# Fitting a helical minibinder to a tail fiber assembly protein

A surface that mixes aromatic rings, exposed backbone and charged side chains poses a chemical problem: a binder must cover the nonpolar parts without stranding polar groups away from water. The target here, a tail fiber assembly protein from Pantoea ananas, presented such a surface.

Target sequence, possibly a single domain: MNEGIYYSASENTFFFESLRESYIAGNYWPDDLKPVDYASYQKFALEKPAEGKIRAADKNGLPQWADMPLPTSEQYRQMADNEKAQLMVAAQQAISVGQTKLLMGRTLTDDERARLNAWMDYIDALTATDTGTAPDISWPEKPAS

Starting binder, 63 residues: ELSPEWRRAIYKALGELPPEDAREAMEQLEELLAEGKDGFPEWLEQFRERHPEAAEEVERRLR

The two are predicted to dock like this:
Amino acid sequence: MNEGIYYSASENTFFFESLRESYIAGNYWPDDLKPVDYASYQKFALEKPAEGKIRAADKNGLPQWADMPLPTSEQYRQMADNEKAQLMVAAQQAISVGQTKLLMGRTLTDDERARLNAWMDYIDALTATDTGTAPDISWPEKPAS
Amino acid sequence: ELSPEWRRAIYKALGELPPEDAREAMEQLEELLAEGKDGFPEWLEQFRERHPEAAEEVERRLR
């Protein structure tokens, strides 16, 4: 009973026979369970993986250490698209006070005008940045805030 | 009642604890749920105190 330890390849985690009824009541008792001994459980559940390793199922449905997968090209592009959008929002916020002053008819100081122009140049460069080359992207540098 | 997403996240975290700790945590959870109370936040706080890494994984999975 206390030695009833199982691994599920589909869930990539461990289950205990002593808790079987609780798992079933919660609709979480997989049909691909394979028994493992305590040494395997200790190695793959309780000990920390070495750097760059993650627990995964082998071809027999048992736990092993595998290399962490790198992001796919599409995942890199999505991450870059998200970064571009966040940078654009920040740039729009940075120009908002200067834009409002101009709409109210106020005169900008030379420093305020230079700062607004720098942010507009940044927005232009950011708009032109191609995220399709992710993760190799040369982001434009932000102006001083 | 506990949502399926929370229950699944908790059950996965229990499989990465020593069996006696997993049993204790499950028994405490079942006690609170059997009483019909919304005692889950208190349970989670106690779980976090005893198993901070497991609790963080549960919350991370649900955010």
């Amino acid at each position: 009973m206390n030695e009833g330890i199982y691994y599920s390849a589909s869930e990539n985690t461990f289950f205990f026979e002593s808790l079987r009824e609780s798992y079933i009541a919660g609709n979480y008792w997989p049909d691909d369970l394979k028994p493992v001994d305590y040494a395997s459980y200790q190695k793959f559940a309780l000990e920390k993986p070495a750097e760059g390793k993650i627990r995964a199922a082998d071809k027999n449905g048992l736990p092993q250490w595998a290399d962490m997968p790198l992001p796919t090209s599409e995942q890199y592009r999505q991450m870059a698209d998200n970064e571009k959008a966040q940078l654009m929002v920040a740039a729009q916020q940075a120009i908002s006070v200067g834009q409002t002053k101009l709409l109210m008819g106020r005169t900008l100081t030379d420093d305020e005008r230079a700062r607004l122009n720098a942010w507009m140049d940044y927005i232009d460069a950011l708009t032109a940045t191609d995220t399709g080359t992710a993760p190799d992207i040369s982001w434009p540098e932000k102006p001083a805030s | 009642e506990l949502s399926p997403e929370w229950r699944r996240a908790i059950y996965k975290a229990l499989g990465e604890l020593p069996p006696e700790d997993a049993r204790e945590a499950m028994e405490q959870l079942e006690e609170l749920l059997a009483e019909g109370k919304d005692g889950f936040p208190e349970w989670l706080e106690q779980f976090r105190e005893r198993h901070p890494e497991a609790a963080e994984e549960v919350e991370r999975r649900l955010r």

All structures and binding effects below were inferred by computation, and none was observed experimentally. Each step mutated the current lead, the best binder up to that point, and was judged against it.

## The junction of helices 1 and 2

Step 1, Glu16→Asp, shortened a helix 1 side chain that formed a salt bridge with target Arg55. The variant showed a loss in predicted affinity and was dropped. It could not be placed reliably on the target, so the cause remained unclear.

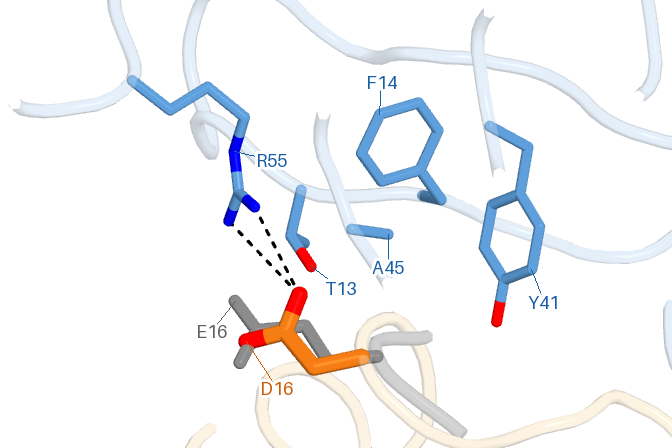
Glu16→Asp near target Tyr41 and Arg55, with the old side chain gray, the new one orange and target residues blue. The close-ups each come from a single predicted structure, whose polar contacts are dashed; the text counts only contacts that most of the models share.

Step 2, Ala22→His, replaced a helix 2 methyl group resting against target Phe16. With histidine, predicted binding came out far weaker than for the current lead. No dependable bound arrangement emerged, and the ring probably needed more room than the site offered.

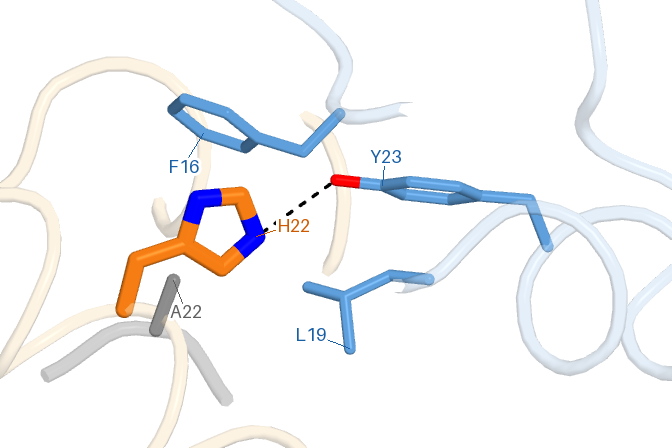
Ala22→His beside target Phe16, Leu19 and Tyr23.

Step 3, Pro19→Ile, changed another neighbor of target Phe16, at the start of helix 2. The variant was predicted to be a better binder and became the current lead. Isoleucine touched target Ile5, Phe16 and Tyr41 and made a backbone hydrogen bond to Tyr41, while binder Gly15 lost its own. The branched side chain probably covered more nonpolar surface, and replacing proline also freed a backbone NH.

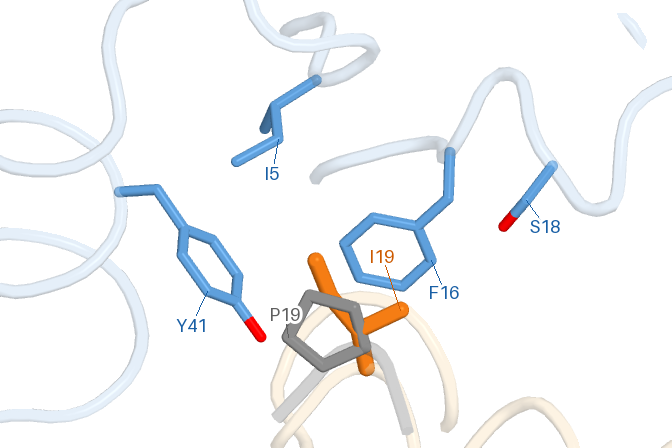
Pro19→Ile among target Ile5, Phe16 and Tyr41.

## Helix 1 and the edges of the interface

Step 4, Tyr11→Met, removed a ring lying against target Tyr23, Gly26 and Tyr28. In modelled binding, this made the design inferior to the current lead, and it was set aside. Methionine reached the target tyrosines but not Gly26, and binder Ile19 lost its backbone hydrogen bond to target Tyr41. Either loss may have contributed.

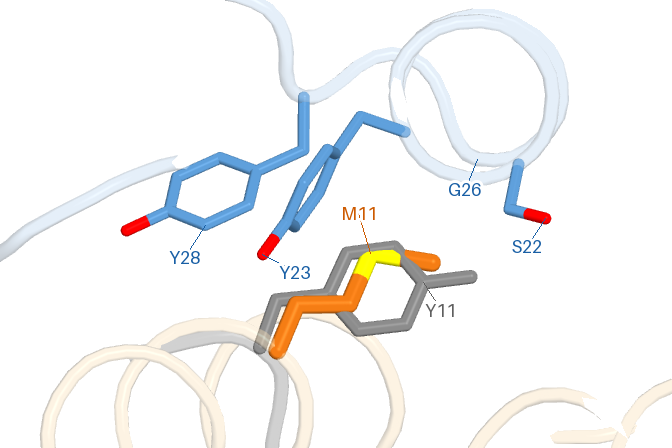
Tyr11→Met facing target Tyr23, Gly26 and Tyr28.

Step 5 repeated Glu16→Asp at the salt bridge with target Arg55, now with Ile19 in the binder. The result was a gain in predicted affinity, and the mutation was kept. Aspartate preserved the bridge, and binder Arg7 gained a hydrogen bond to the backbone of target Ala25. Binder Tyr11 and Lys12 stopped packing against target Gly26 and Thr13, respectively. Helix 1 may have settled differently with Ile19 present, which would help explain the reversal from step 1.

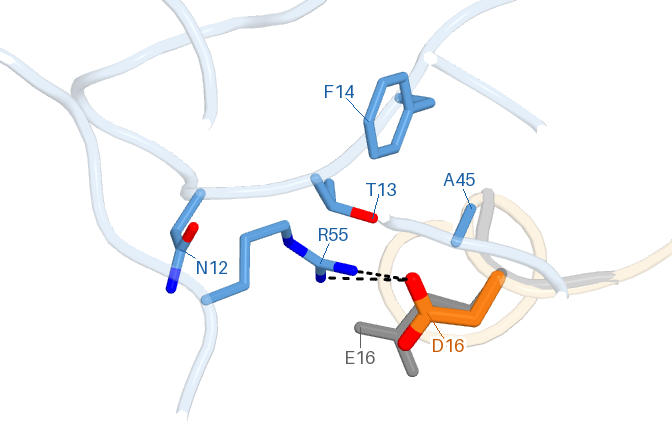
Glu16→Asp near target Thr13, Phe14 and Arg55.

Step 6 combined Arg7→Met + Lys12→Gln + Pro18→Arg. Binder Arg7 had contacted target Ala25 and Gly26, Lys12 had engaged target Glu11, Thr13 and Tyr28, and Pro18 had leaned on target Leu46. Computed binding came out weaker than for the current lead. Methionine found no lasting partner, and the new arginine only grazed target Tyr41 and Leu46. Glutamine kept the backbone bond to target Thr13 but traded the Glu11 salt bridge for a hydrogen bond. Any of these changes could have been responsible.

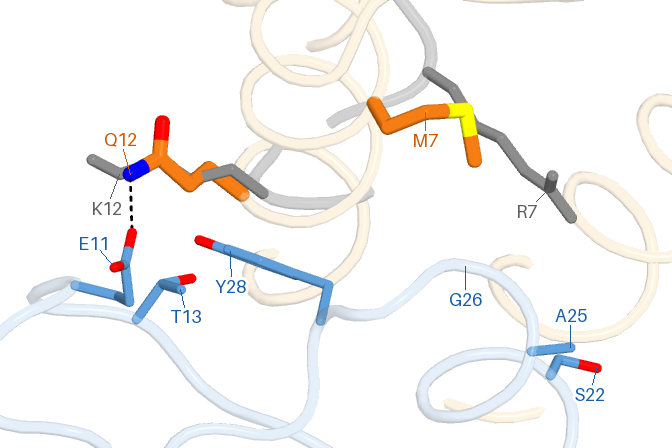
Arg7→Met + Lys12→Gln with target Glu11, Thr13, Ala25 and Gly26.

Step 7, Arg7→Ser + Arg8→Ser + Glu30→Trp, replaced arginines that between them touched target Ala25, Gly26 and Tyr28, and a glutamate hydrogen-bonded to target Ser22. The variant was predicted to be a far worse binder than the current lead. Its position on the target was uncertain, perhaps because several peripheral contacts were removed together.

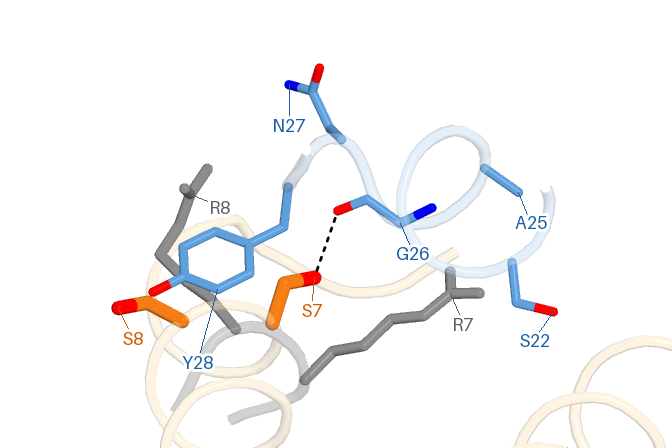
Arg7→Ser + Arg8→Ser near target Ala25, Gly26 and Tyr28.

Step 8 returned to Tyr11→Met, with the ring now touching only target Tyr23 and Tyr28. In expected binding, the mutation made the design superior, and it was carried forward. Methionine kept those contacts and added target Gly26. Binder Glu30 settled against target Ser22, although binder Arg7 lost its hydrogen bond and binder Met26 left target Leu19. The flexible side chain apparently fitted better once the binder carried Asp16, the only sequence difference from step 4.

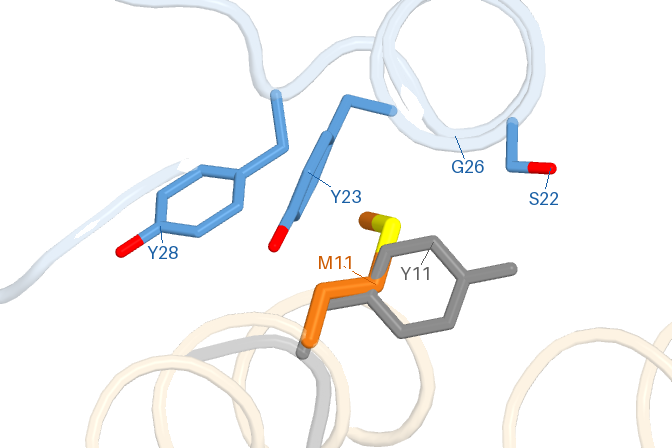
Tyr11→Met beside target Ser22, Tyr23, Gly26 and Tyr28.

## The aromatic patch and the scaffold behind the interface

Step 9, Lys37→Gly + Trp43→Phe + Leu44→Phe, altered loop and helix 3 residues with no persistent target contact. It brought a gain in predicted affinity, and all three mutations entered the current lead. The new residues also stayed off the target, so contacts did not explain the gain. Better support for the binding helices was possible, but no single mutation could be credited.

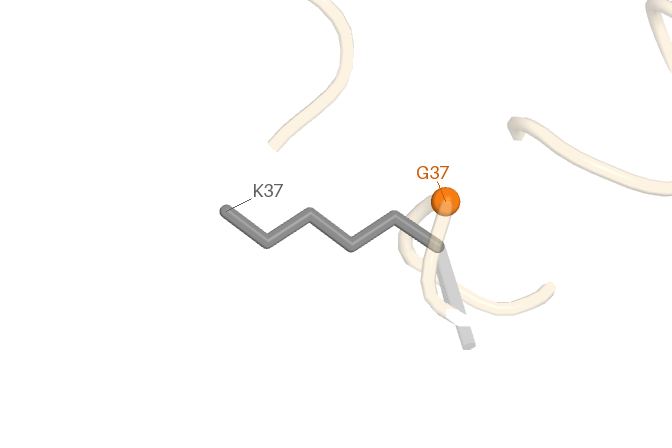
Lys37→Gly, with no target residue close enough to draw.

Step 10, Ala22→Phe, put an aromatic ring where alanine met target Phe16. Modelled binding came out far weaker than for the current lead, and no convincing complex was found. Since polar histidine and nonpolar phenylalanine fared alike, size was the likelier problem.

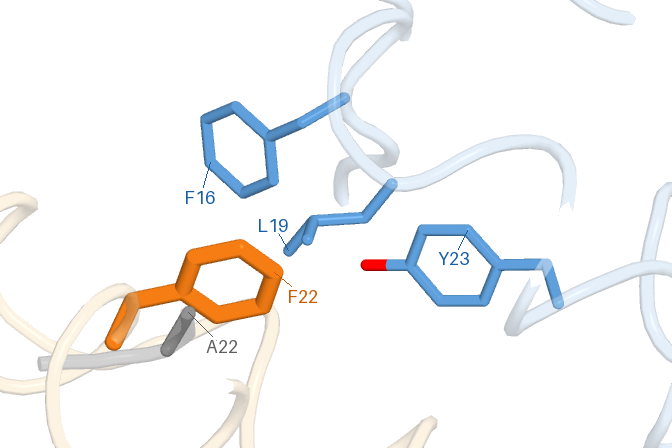
Ala22→Phe beside target Phe16, Leu19 and Tyr23.

Step 11, Met11→Trp, enlarged the side chain lying against target Tyr23, Gly26 and Tyr28. The variant was computed to be a far worse binder than the current lead. Tryptophan retained those partners, while binder Arg7 lost target Gly26. That hardly explained so large a drop, though the rigid indole may have strained the fit.

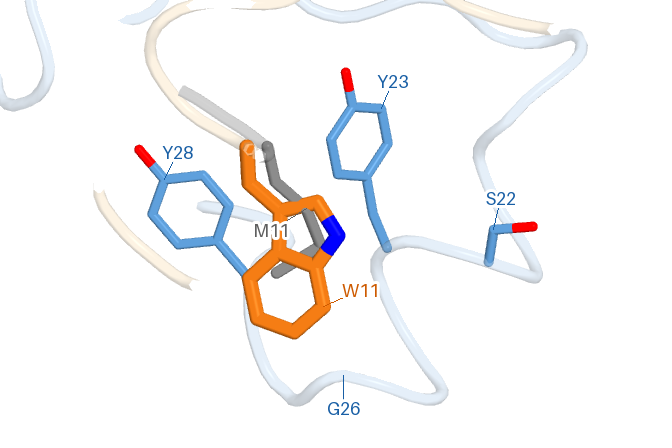
Met11→Trp facing target Tyr23, Gly26 and Tyr28.

Step 12, Glu35→Asn + Glu45→Arg + His51→Phe, changed residues outside the interface in helix 2, helix 3 and a loop. In predicted binding, it left the design on par with the current lead, which stayed in place. None of the replacements engaged the target.

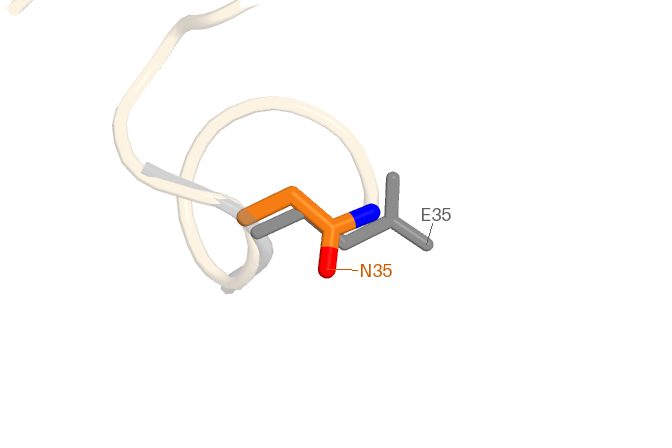
Glu35→Asn, with no target residue within drawing range.

Step 13 tested Glu45→Arg alone, at a position lacking a target partner. Predicted affinity was at parity, and the mutation was not kept. Arginine found no partner either, so the charge there seemed to matter little.

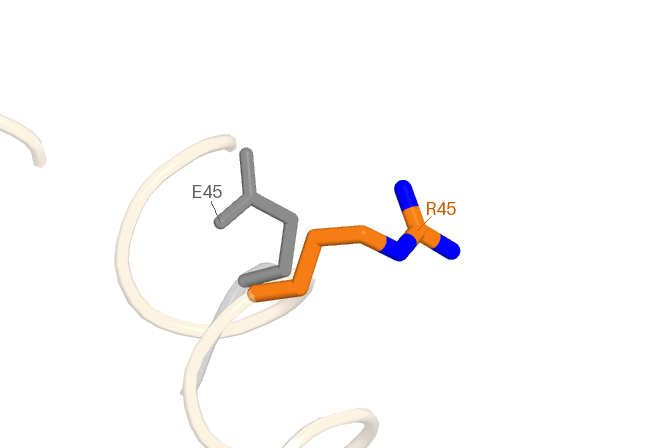
Glu45→Arg, with no target residue near enough to show.

## The face of helix 2

Step 14, Met26→Ile, replaced an unbranched side chain resting on target Ser22 and Tyr23. With isoleucine, predicted binding came out far weaker than for the current lead. Only the contact with target Ser22 survived, suggesting that the shorter, β-branched residue could not reach the aromatic ring.

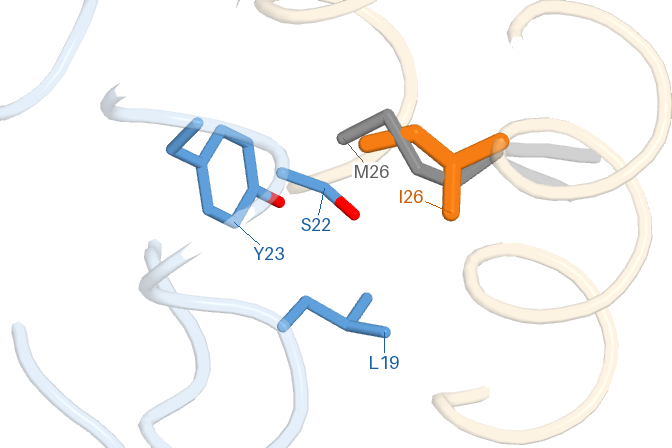
Met26→Ile near target Leu19, Ser22 and Tyr23.

Step 15, Glu30→Asp, shortened the hydrogen-bond partner of target Ser22. The variant was modelled to be about as good a binder as the current lead and was not adopted. Aspartate kept the bond, and binder Met26 regained target Leu19. Either carboxylate apparently served.

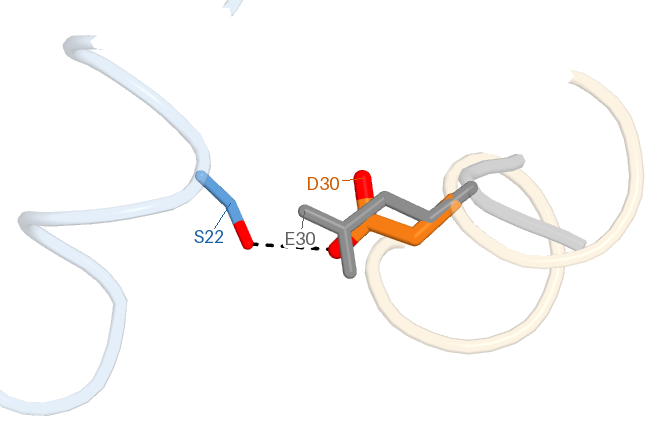
Glu30→Asp beside target Ser22.

Step 16, Glu27→Arg, reversed a charge that had no regular contact with the target. In expected binding, the design was on par with the current lead, which was retained. Binder Met26 again picked up target Leu19, but the arginine stayed unengaged, probably facing solvent.

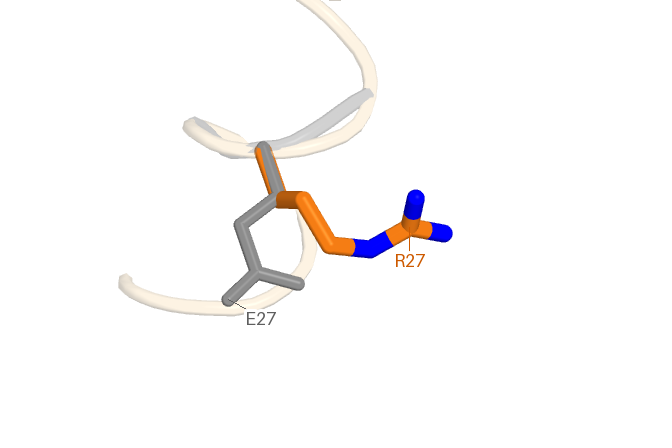
Glu27→Arg, with no target residue close enough to appear.

## Helices 1 and 2 against the target's rings

Step 17, Leu14→Arg, changed a helix 1 residue that only brushed target Phe16 and Tyr23. The result was a large loss in predicted affinity, with no trustworthy bound structure. Leucine may have supported the binder's core beside the aromatic patch, where a charge would be costly to bury.

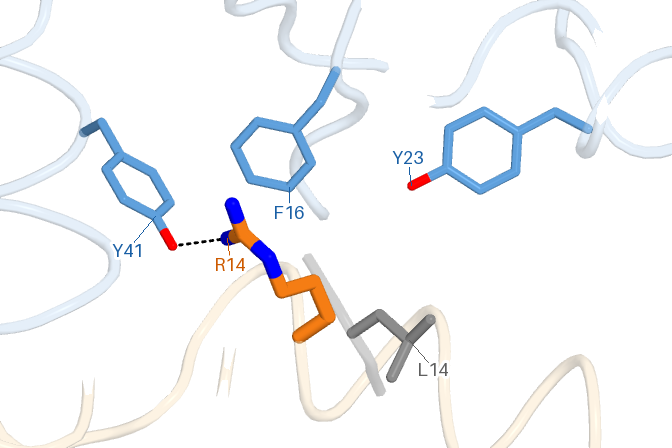
Leu14→Arg near target Phe16, Tyr23 and Tyr41.

Step 18 combined Arg8→Ser + Met11→Ser + Ala22→Glu. The arginine had lain against target Tyr28, the methionine against target Tyr23, Gly26 and Tyr28, and the alanine against target Phe16. Computed binding came out far weaker than for the current lead, and the variant had no reliable placement. Lost packing and crowding at binder position 22 were both plausible causes.

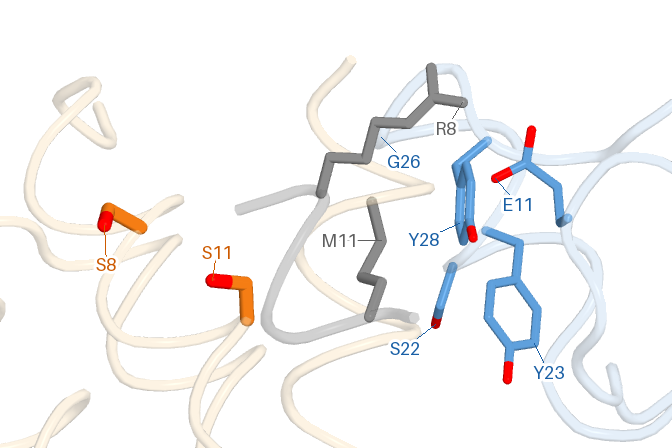
Arg8→Ser + Met11→Ser, laid onto the earlier design's pose, near target Glu11, Tyr23, Gly26 and Tyr28.

## The whole interface

The best design arose at step 9 and was predicted to bind far better than the start. It carried Tyr11→Met + Glu16→Asp + Pro19→Ile + Lys37→Gly + Trp43→Phe + Leu44→Phe.

Final sequence: ELSPEWRRAIMKALGDLPIEDAREAMEQLEELLAEGGDGFPEFFEQFRERHPEAAEEVERRLR

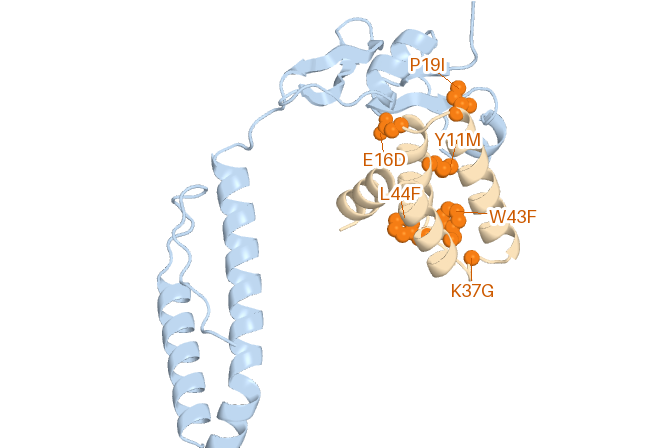
The final complex, with the target pale blue, the binder pale orange and side chains that differ from the start as orange spheres.

The predictions favored closely fitted nonpolar side chains over the target's aromatic rings. On the binder, that meant isoleucine at 19 against target Ile5, Phe16 and Tyr41, a small alanine at 22 against target Phe16, and flexible methionines at 11 and 26 around target Tyr23, with leucine retained at 14.

Around this center, the favored binder paired Lys12 with target Glu11, Asp16 with target Arg55, and either acidic residue at 30 with target Ser22, while its Arg7 and Arg8 covered target Gly26 and Tyr28. Binder positions 27 and 45 tolerated charge reversal, and the scaffold mutations at 37, 43 and 44 helped as a group.

The predictions argued against bulk at binder position 22, tryptophan at 11, isoleucine at 26, arginine at 14, and removing several edge contacts at once. Some preferences depended on context: binder Asp16 was favored only after Ile19 was in place, and Met11 only after Asp16.